The target is an N-acetylmuramoyl-L-alanine amidase-like domain-containing protein from Gammaproteobacteria.

Target sequence: MSGNIGANPISPYTITVNKQLNQKNKKQEYVKGLGIISRRISYIPASAIDKEVINKLQTGDYVGIYSTKRGLDVSHVGIIIKDHNNIWFRNASSLAKNRKVVDSPFIRYMATKPGIVVLRDKTDQYP

Starting nanobody, numbered sequentially along the chain: ELQLVESGGGLVQAGGSLTVSCAASGRPVSDLLMGWSRQAPGKERELVAVINNRGNTNYADTVKGRFTISRDNAKNTLYLQMNSLKPEDTAMYYCIARHPWAVSTTYWGQGTQVTVSG

All structures and binding effects described here are computed predictions, and none has been measured.

What does N58L/Y59M do to the starting nanobody, our first baseline?

Prediction: The variant scores far below it. In the baseline, the binder's Asn58 in CDR2 rests against target Pro45 and hydrogen-bonds to both the backbone and side chain of Ser47, while binder Tyr59 only grazes target Ile15 and Tyr43. The variant cannot be placed reliably. Leucine's inability to make those side-chain bonds is a plausible cause, though this trial cannot separate the two mutations.

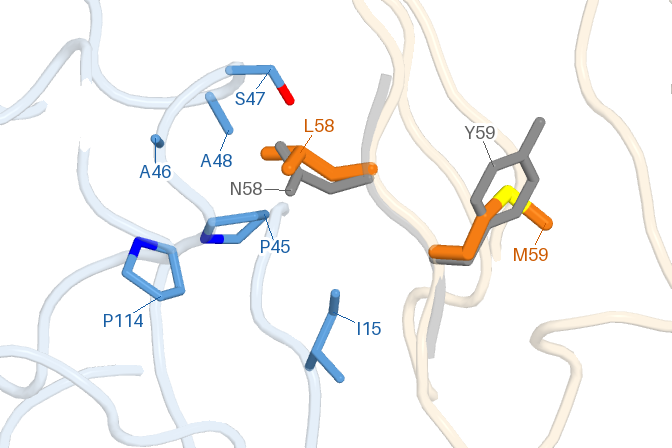
N58L/Y59M is overlaid on the baseline pose near target Ile15, Pro45 and Ser47, with old side chains in gray, new ones in orange and target residues in blue. The close-ups each come from a single predicted structure, whose polar contacts are dashed; the text goes by what most predictions agree on, which may be fewer bonds.

How does N56L/T106F compare with the baseline?

Prediction: It underperforms in silico. The binder's Asn56 in CDR2 has only a glancing contact with target Ser47, whereas its Thr106 in CDR3 sits against target Pro12. Both replacements are more hydrophobic, and phenylalanine is much bulkier than threonine. It may fit poorly beside the proline, but there is no dependable model of the complex to show this.

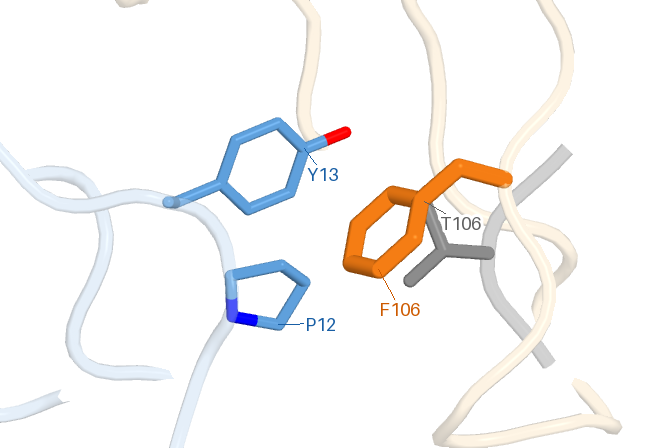
T106F is shown beside target Pro12 and Tyr13.

What happens with N56E/R98I?

Prediction: This is expected to be a much weaker binder. The binder's Arg98 in CDR3 forms a salt bridge with target Asp50, lies against Tyr13 and Glu52, and hydrogen-bonds to Tyr13 through its own backbone. Isoleucine removes the positive charge facing that acidic patch, while glutamate adds a negative one near target Ser47. Either could contribute to the lack of a convincing binding pose.

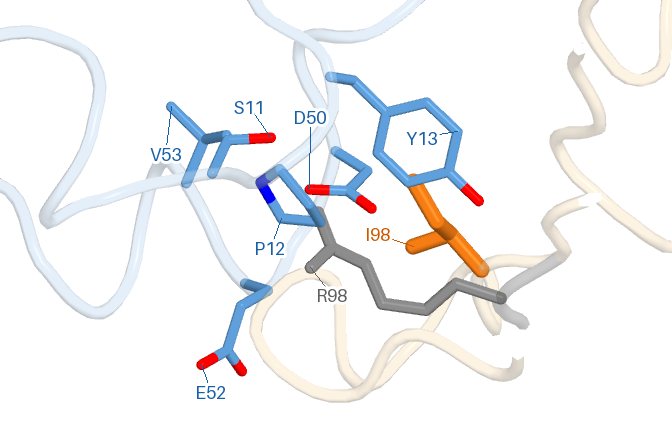
R98I is overlaid on the baseline pose among target Tyr13, Asp50 and Glu52.

Further along CDR3, what is the effect of P100K/W101L?

Prediction: The pair outperforms the start in silico and becomes the baseline. Before the change, binder Pro100 shares a backbone-to-backbone hydrogen bond with target Lys51, which binder Trp101 just brushes. Afterward, neither Lys100 nor Leu101 keeps a consistent contact with the target. The contacts therefore do not explain the gain, and neither mutation can take the credit alone.

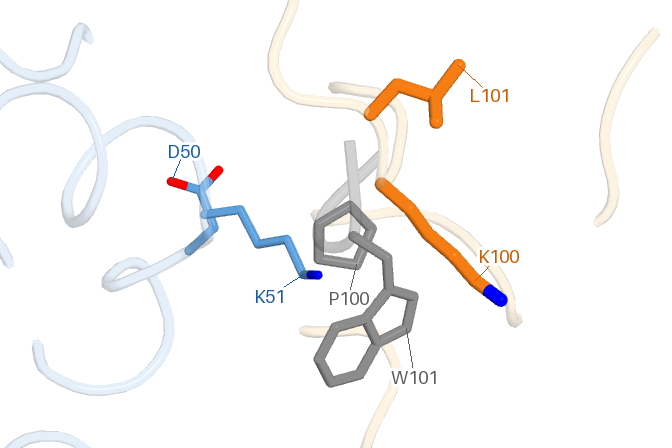
P100K/W101L appears next to target Asp50 and Lys51.

How does N58F/R98N fare against this new baseline?

Prediction: It is far inferior by the score. Phenylalanine cannot reproduce the hydrogen bonds from binder Asn58 to target Ser47, and a short, neutral asparagine cannot replace the salt bridge from binder Arg98 to target Asp50. No reliable pose emerges. With two polar contact points altered together, their shares of the loss are unknown.

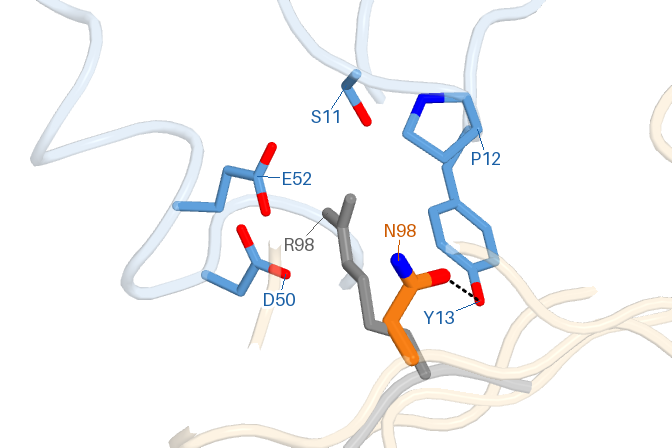
R98N is shown with target Tyr13, Asp50 and Glu52.

What does N58L do on its own?

Prediction: It scores far below the baseline. The nanobody again has no trustworthy placement, this time with its Tyr59 intact, so the mutation at 58 is enough to do the damage. Leucine is close to asparagine in size but has no amide group. That suggests the hydrogen bonds to target Ser47 matter more than simply filling the space beside Pro45.

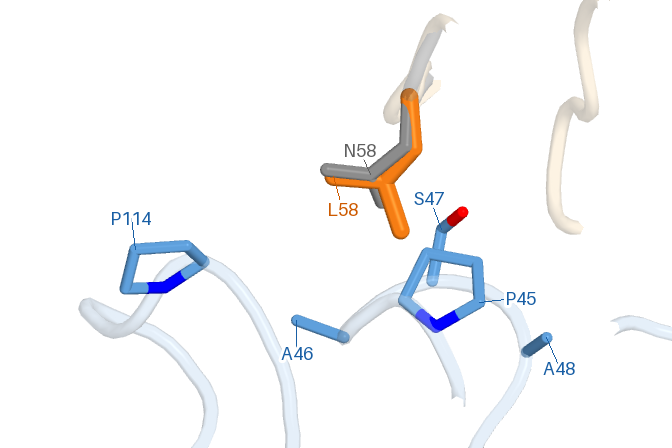
N58L is overlaid on the baseline pose beside target Pro45, Ala46 and Ser47.

Where does the CDR3 pair A102V/S104G land?

Prediction: It scores about level with the baseline and is not kept. Binder Ala102 has no lasting contact with the target, and the larger valine only just reaches target Lys51. At binder position 104, serine and glycine both skim target Glu52. These positions seem peripheral enough to tolerate modest changes in side-chain size.

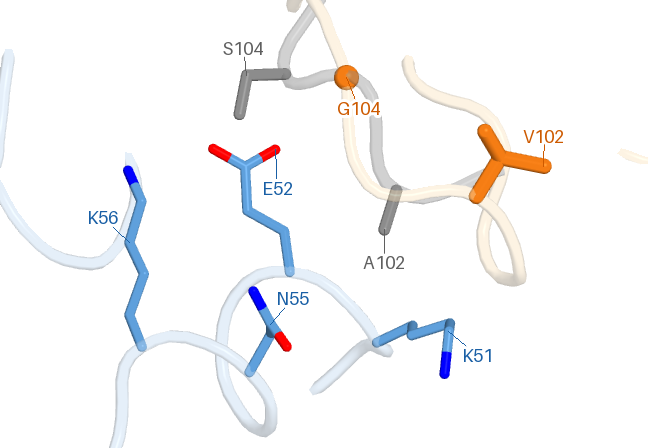
A102V/S104G is shown near target Lys51, Glu52 and Asn55.

What comes of placing two tryptophans in CDR2 with V50W/Y59W?

Prediction: The variant underperforms by a wide margin in silico. Binder Val50 is one of several side chains gathered around target Tyr13, along with the binder's Leu33, Leu47, Ile96 and Arg98. A large indole ring could crowd that cluster. The variant's pose is uncertain, however, and replacing the lightly engaged binder Tyr59 may also play a part.

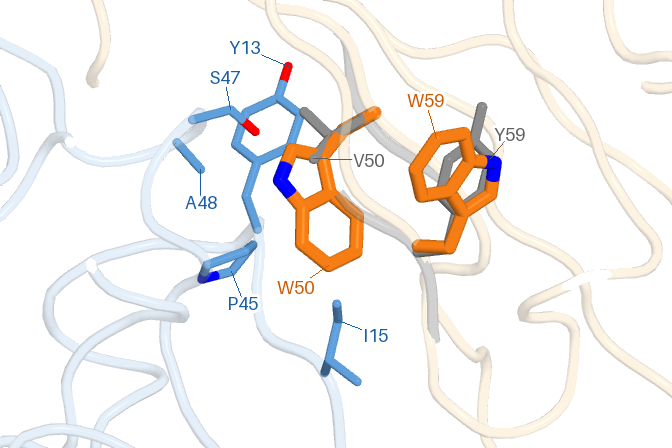
V50W/Y59W is overlaid on the baseline pose near target Tyr13, Ile15 and Pro45.

How does the design respond to two prolines in CDR3, K100P/T105P?

Prediction: It is expected to be a stronger binder and becomes the baseline, with Leu101 retained. Restoring binder Pro100 brings back the backbone hydrogen bond to target Lys51. Binder position 105 makes no persistent contact as either threonine or proline, but the nearby Val103 now settles against target Asn55. Proline restricts backbone motion, so the pair may hold the loop in a shape that suits this target helix.

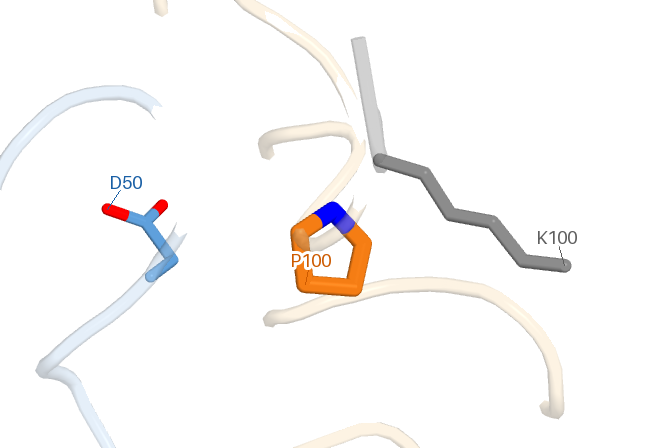
K100P is shown beside target Asp50.

What is the result of V50S/A97Y?

Prediction: It falls far below the baseline in score. Serine puts a small polar group where binder Val50 gives target Tyr13 a hydrophobic surface. Binder Ala97 hydrogen-bonds to the same tyrosine through its backbone, and a bulky side chain there might shift that backbone. Both explanations are tentative, since the complex is not modelled with confidence.

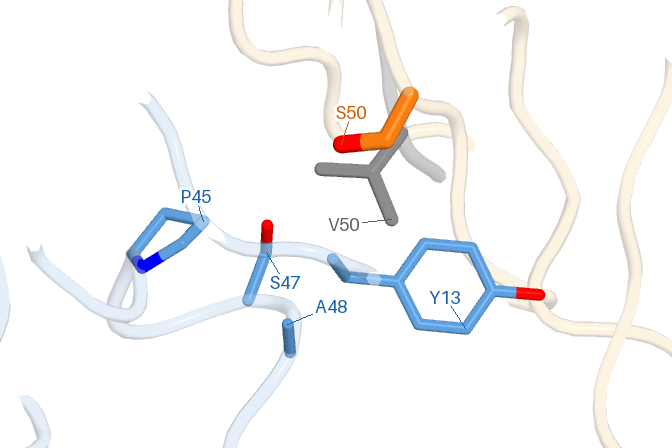
V50S appears with target Tyr13, Pro45, Ser47 and Ala48.

How does a large aromatic residue do in CDR2, with N58W?

Prediction: A much weaker binder is expected. Tryptophan offers plenty of surface for target Pro45, but its ring cannot mimic the compact amide that bonds to Ser47, and no clear binding mode is found. As with leucine, extra hydrophobic surface appears to be a poor exchange for the polar contacts of binder Asn58.

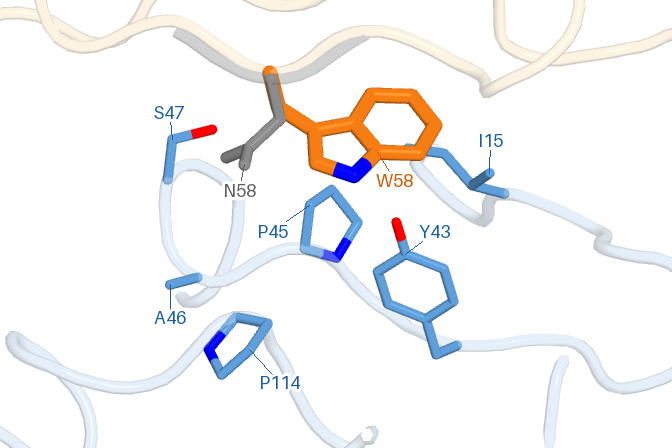
N58W is overlaid on the baseline pose near target Tyr43, Pro45 and Ser47.

What does I96A/A102T change?

Prediction: The variant is inferior by the score. Binder Ala96 still touches target Tyr13 and even gains a backbone hydrogen bond to it, but binder Arg98 loses both its backbone bond and its packing with that tyrosine. Binder Thr102 grazes target Lys51 and Glu52 just as alanine does. The contacts hint that shrinking residue 96 rearranges the fit around the tyrosine, although that mutation is not tested alone.

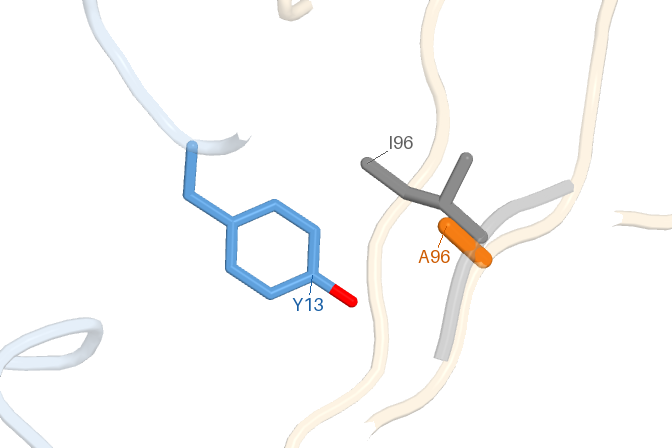
I96A is shown against target Tyr13.

And what about a larger side chain at that position, I96W?

Prediction: It scores far below the baseline. Binder Ile96 lies directly against target Tyr13, and with tryptophan in its place the nanobody has no well-defined position on the target. Both side chains are hydrophobic, so the likely problem is size and shape: the space beside the tyrosine may not admit a rigid double ring.

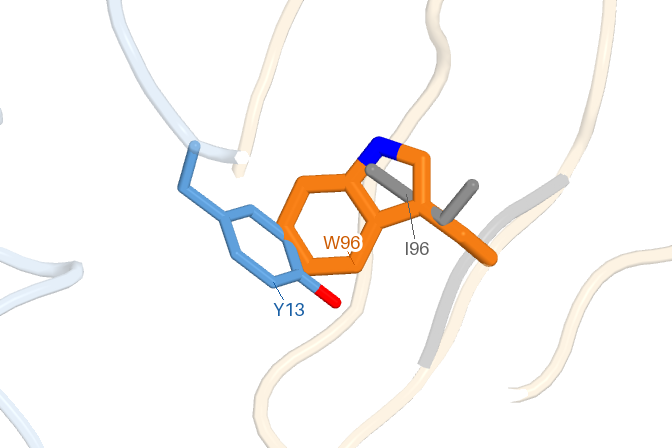
I96W is overlaid on the baseline pose beside target Tyr13.

How does the single mutation R98S compare?

Prediction: It underperforms heavily in silico. Serine has neither the charge to pair with target Asp50 nor the length to lie along Tyr13 and Glu52, and the modelled complex is unreliable. This trial isolates binder Arg98. Since serine still has the backbone groups for a hydrogen bond, the result points to the arginine side chain as the important part.

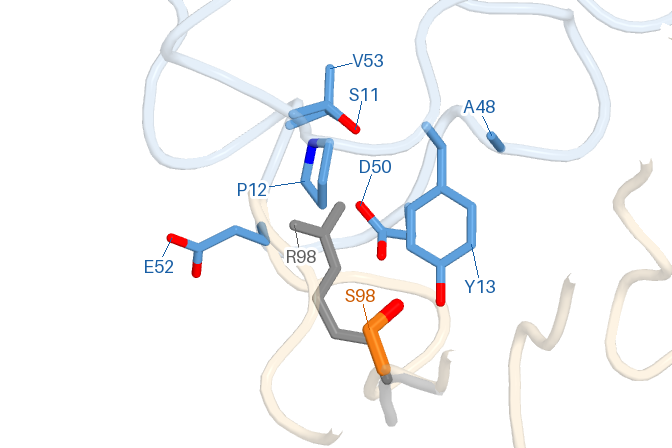
R98S is overlaid on the baseline pose among target Tyr13, Asp50 and Glu52.

What happens when the mutations are R98H/V103A?

Prediction: The pair scores below the baseline. Binder His98 keeps the backbone bond to target Tyr13 and the packing with Tyr13 and Glu52, but the salt bridge to Asp50 is gone. Binder Ala103 gives up valine's contact with target Asn55 and merely brushes Glu52, while binder Ala97 loses its backbone bond to target Tyr13. Histidine's retained packing may explain why the drop is smaller than with serine.

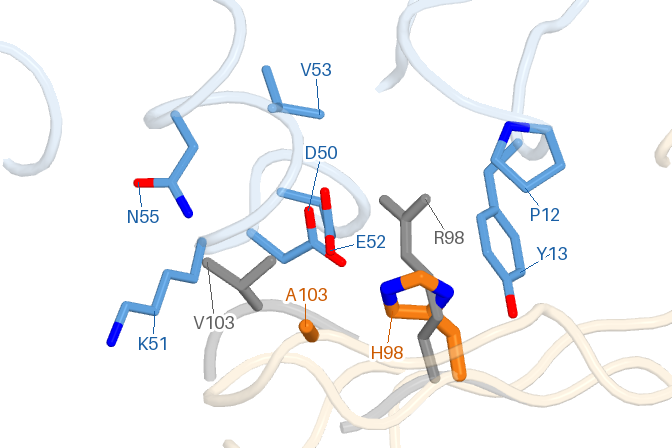
R98H/V103A is shown with target Tyr13, Asp50, Glu52 and Asn55.

Where does N52I/I96T rank?

Prediction: It is far inferior to the baseline by the score. Binder Asn52 in CDR2 rests on target Ser47 and hydrogen-bonds to its backbone, a bond that an isoleucine side chain cannot make. Threonine at binder position 96 brings a hydroxyl to a hydrophobic contact with target Tyr13. Each swap could mismatch the local chemistry, and no credible pose is available to tell them apart.

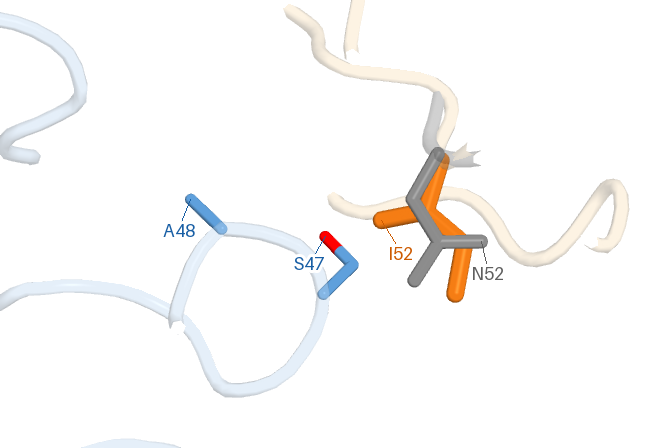
N52I is overlaid on the baseline pose next to target Ser47 and Ala48.

What is the effect of I96L?

Prediction: It outperforms the baseline in silico and is carried forward. Binder Leu96 keeps the contact with target Tyr13 and also reaches Pro12. Leucine and isoleucine are equal in size and both hydrophobic, but leucine branches one carbon farther from the backbone. That shape probably lets it cover both target rings without adding bulk.

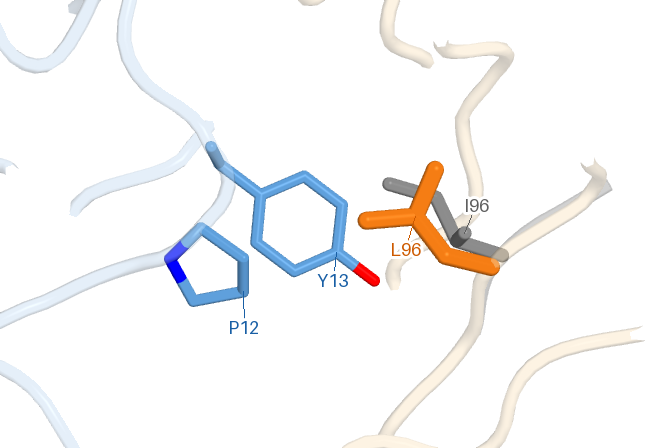
I96L is shown against target Pro12 and Tyr13.

How do two charged residues fare, in Y59R/A97E?

Prediction: The variant is expected to bind much more weakly, and the baseline stands. Binder Tyr59 has only a faint contact with target Ile15, while the backbone of binder Ala97 bonds to target Tyr13. A longer, charged glutamate might disturb the base of CDR3, but the pose is unresolved and the arginine could contribute too.

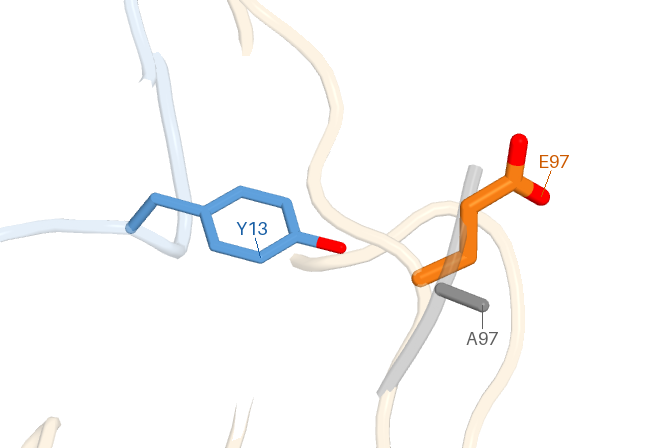
A97E is overlaid on the baseline pose beside target Tyr13.

The best design overall carries I96L/W101L/T105P, with position 100 back at its original proline. It scores far above the start, and its interface is predicted with moderate confidence.

Final sequence: ELQLVESGGGLVQAGGSLTVSCAASGRPVSDLLMGWSRQAPGKERELVAVINNRGNTNYADTVKGRFTISRDNAKNTLYLQMNSLKPEDTAMYYCLARHPLAVSPTYWGQGTQVTVSG

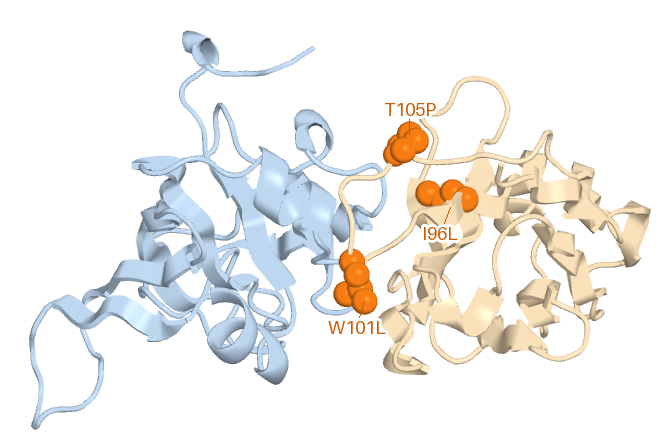
The final complex is shown with the target in pale blue, the binder in pale orange and the I96L/W101L/T105P side chains as orange spheres.

The predictions favor a binder that surrounds target Tyr13 with medium-sized aliphatic side chains: Leu33, Leu47, Val50 and Leu96. The backbones of binder residues 33, 97 and 98 add hydrogen bonds to that tyrosine, and the binder's Leu96, Thr106 and Trp108 cover the neighboring target Pro12. Leucine is the best of the residues tried at 96.

Around this core, the predictions favor specific polar partners. Binder Asn58 supplies an amide for target Ser47, as does binder Asn52, though the latter is never tested alone. Binder Arg98 provides both length for packing and a positive charge for target Asp50. In CDR3, the preferred loop combines Pro100, Leu101 and Pro105, with Val103 against target Asn55, but their individual contributions remain unresolved.

The clearest things to avoid are hydrophobic replacements for Asn58, a short neutral residue at 98 and tryptophan at 96. Variants that change Val50 or Ala97 also score poorly, always alongside another mutation, so keeping both compact and nonpolar is the cautious choice.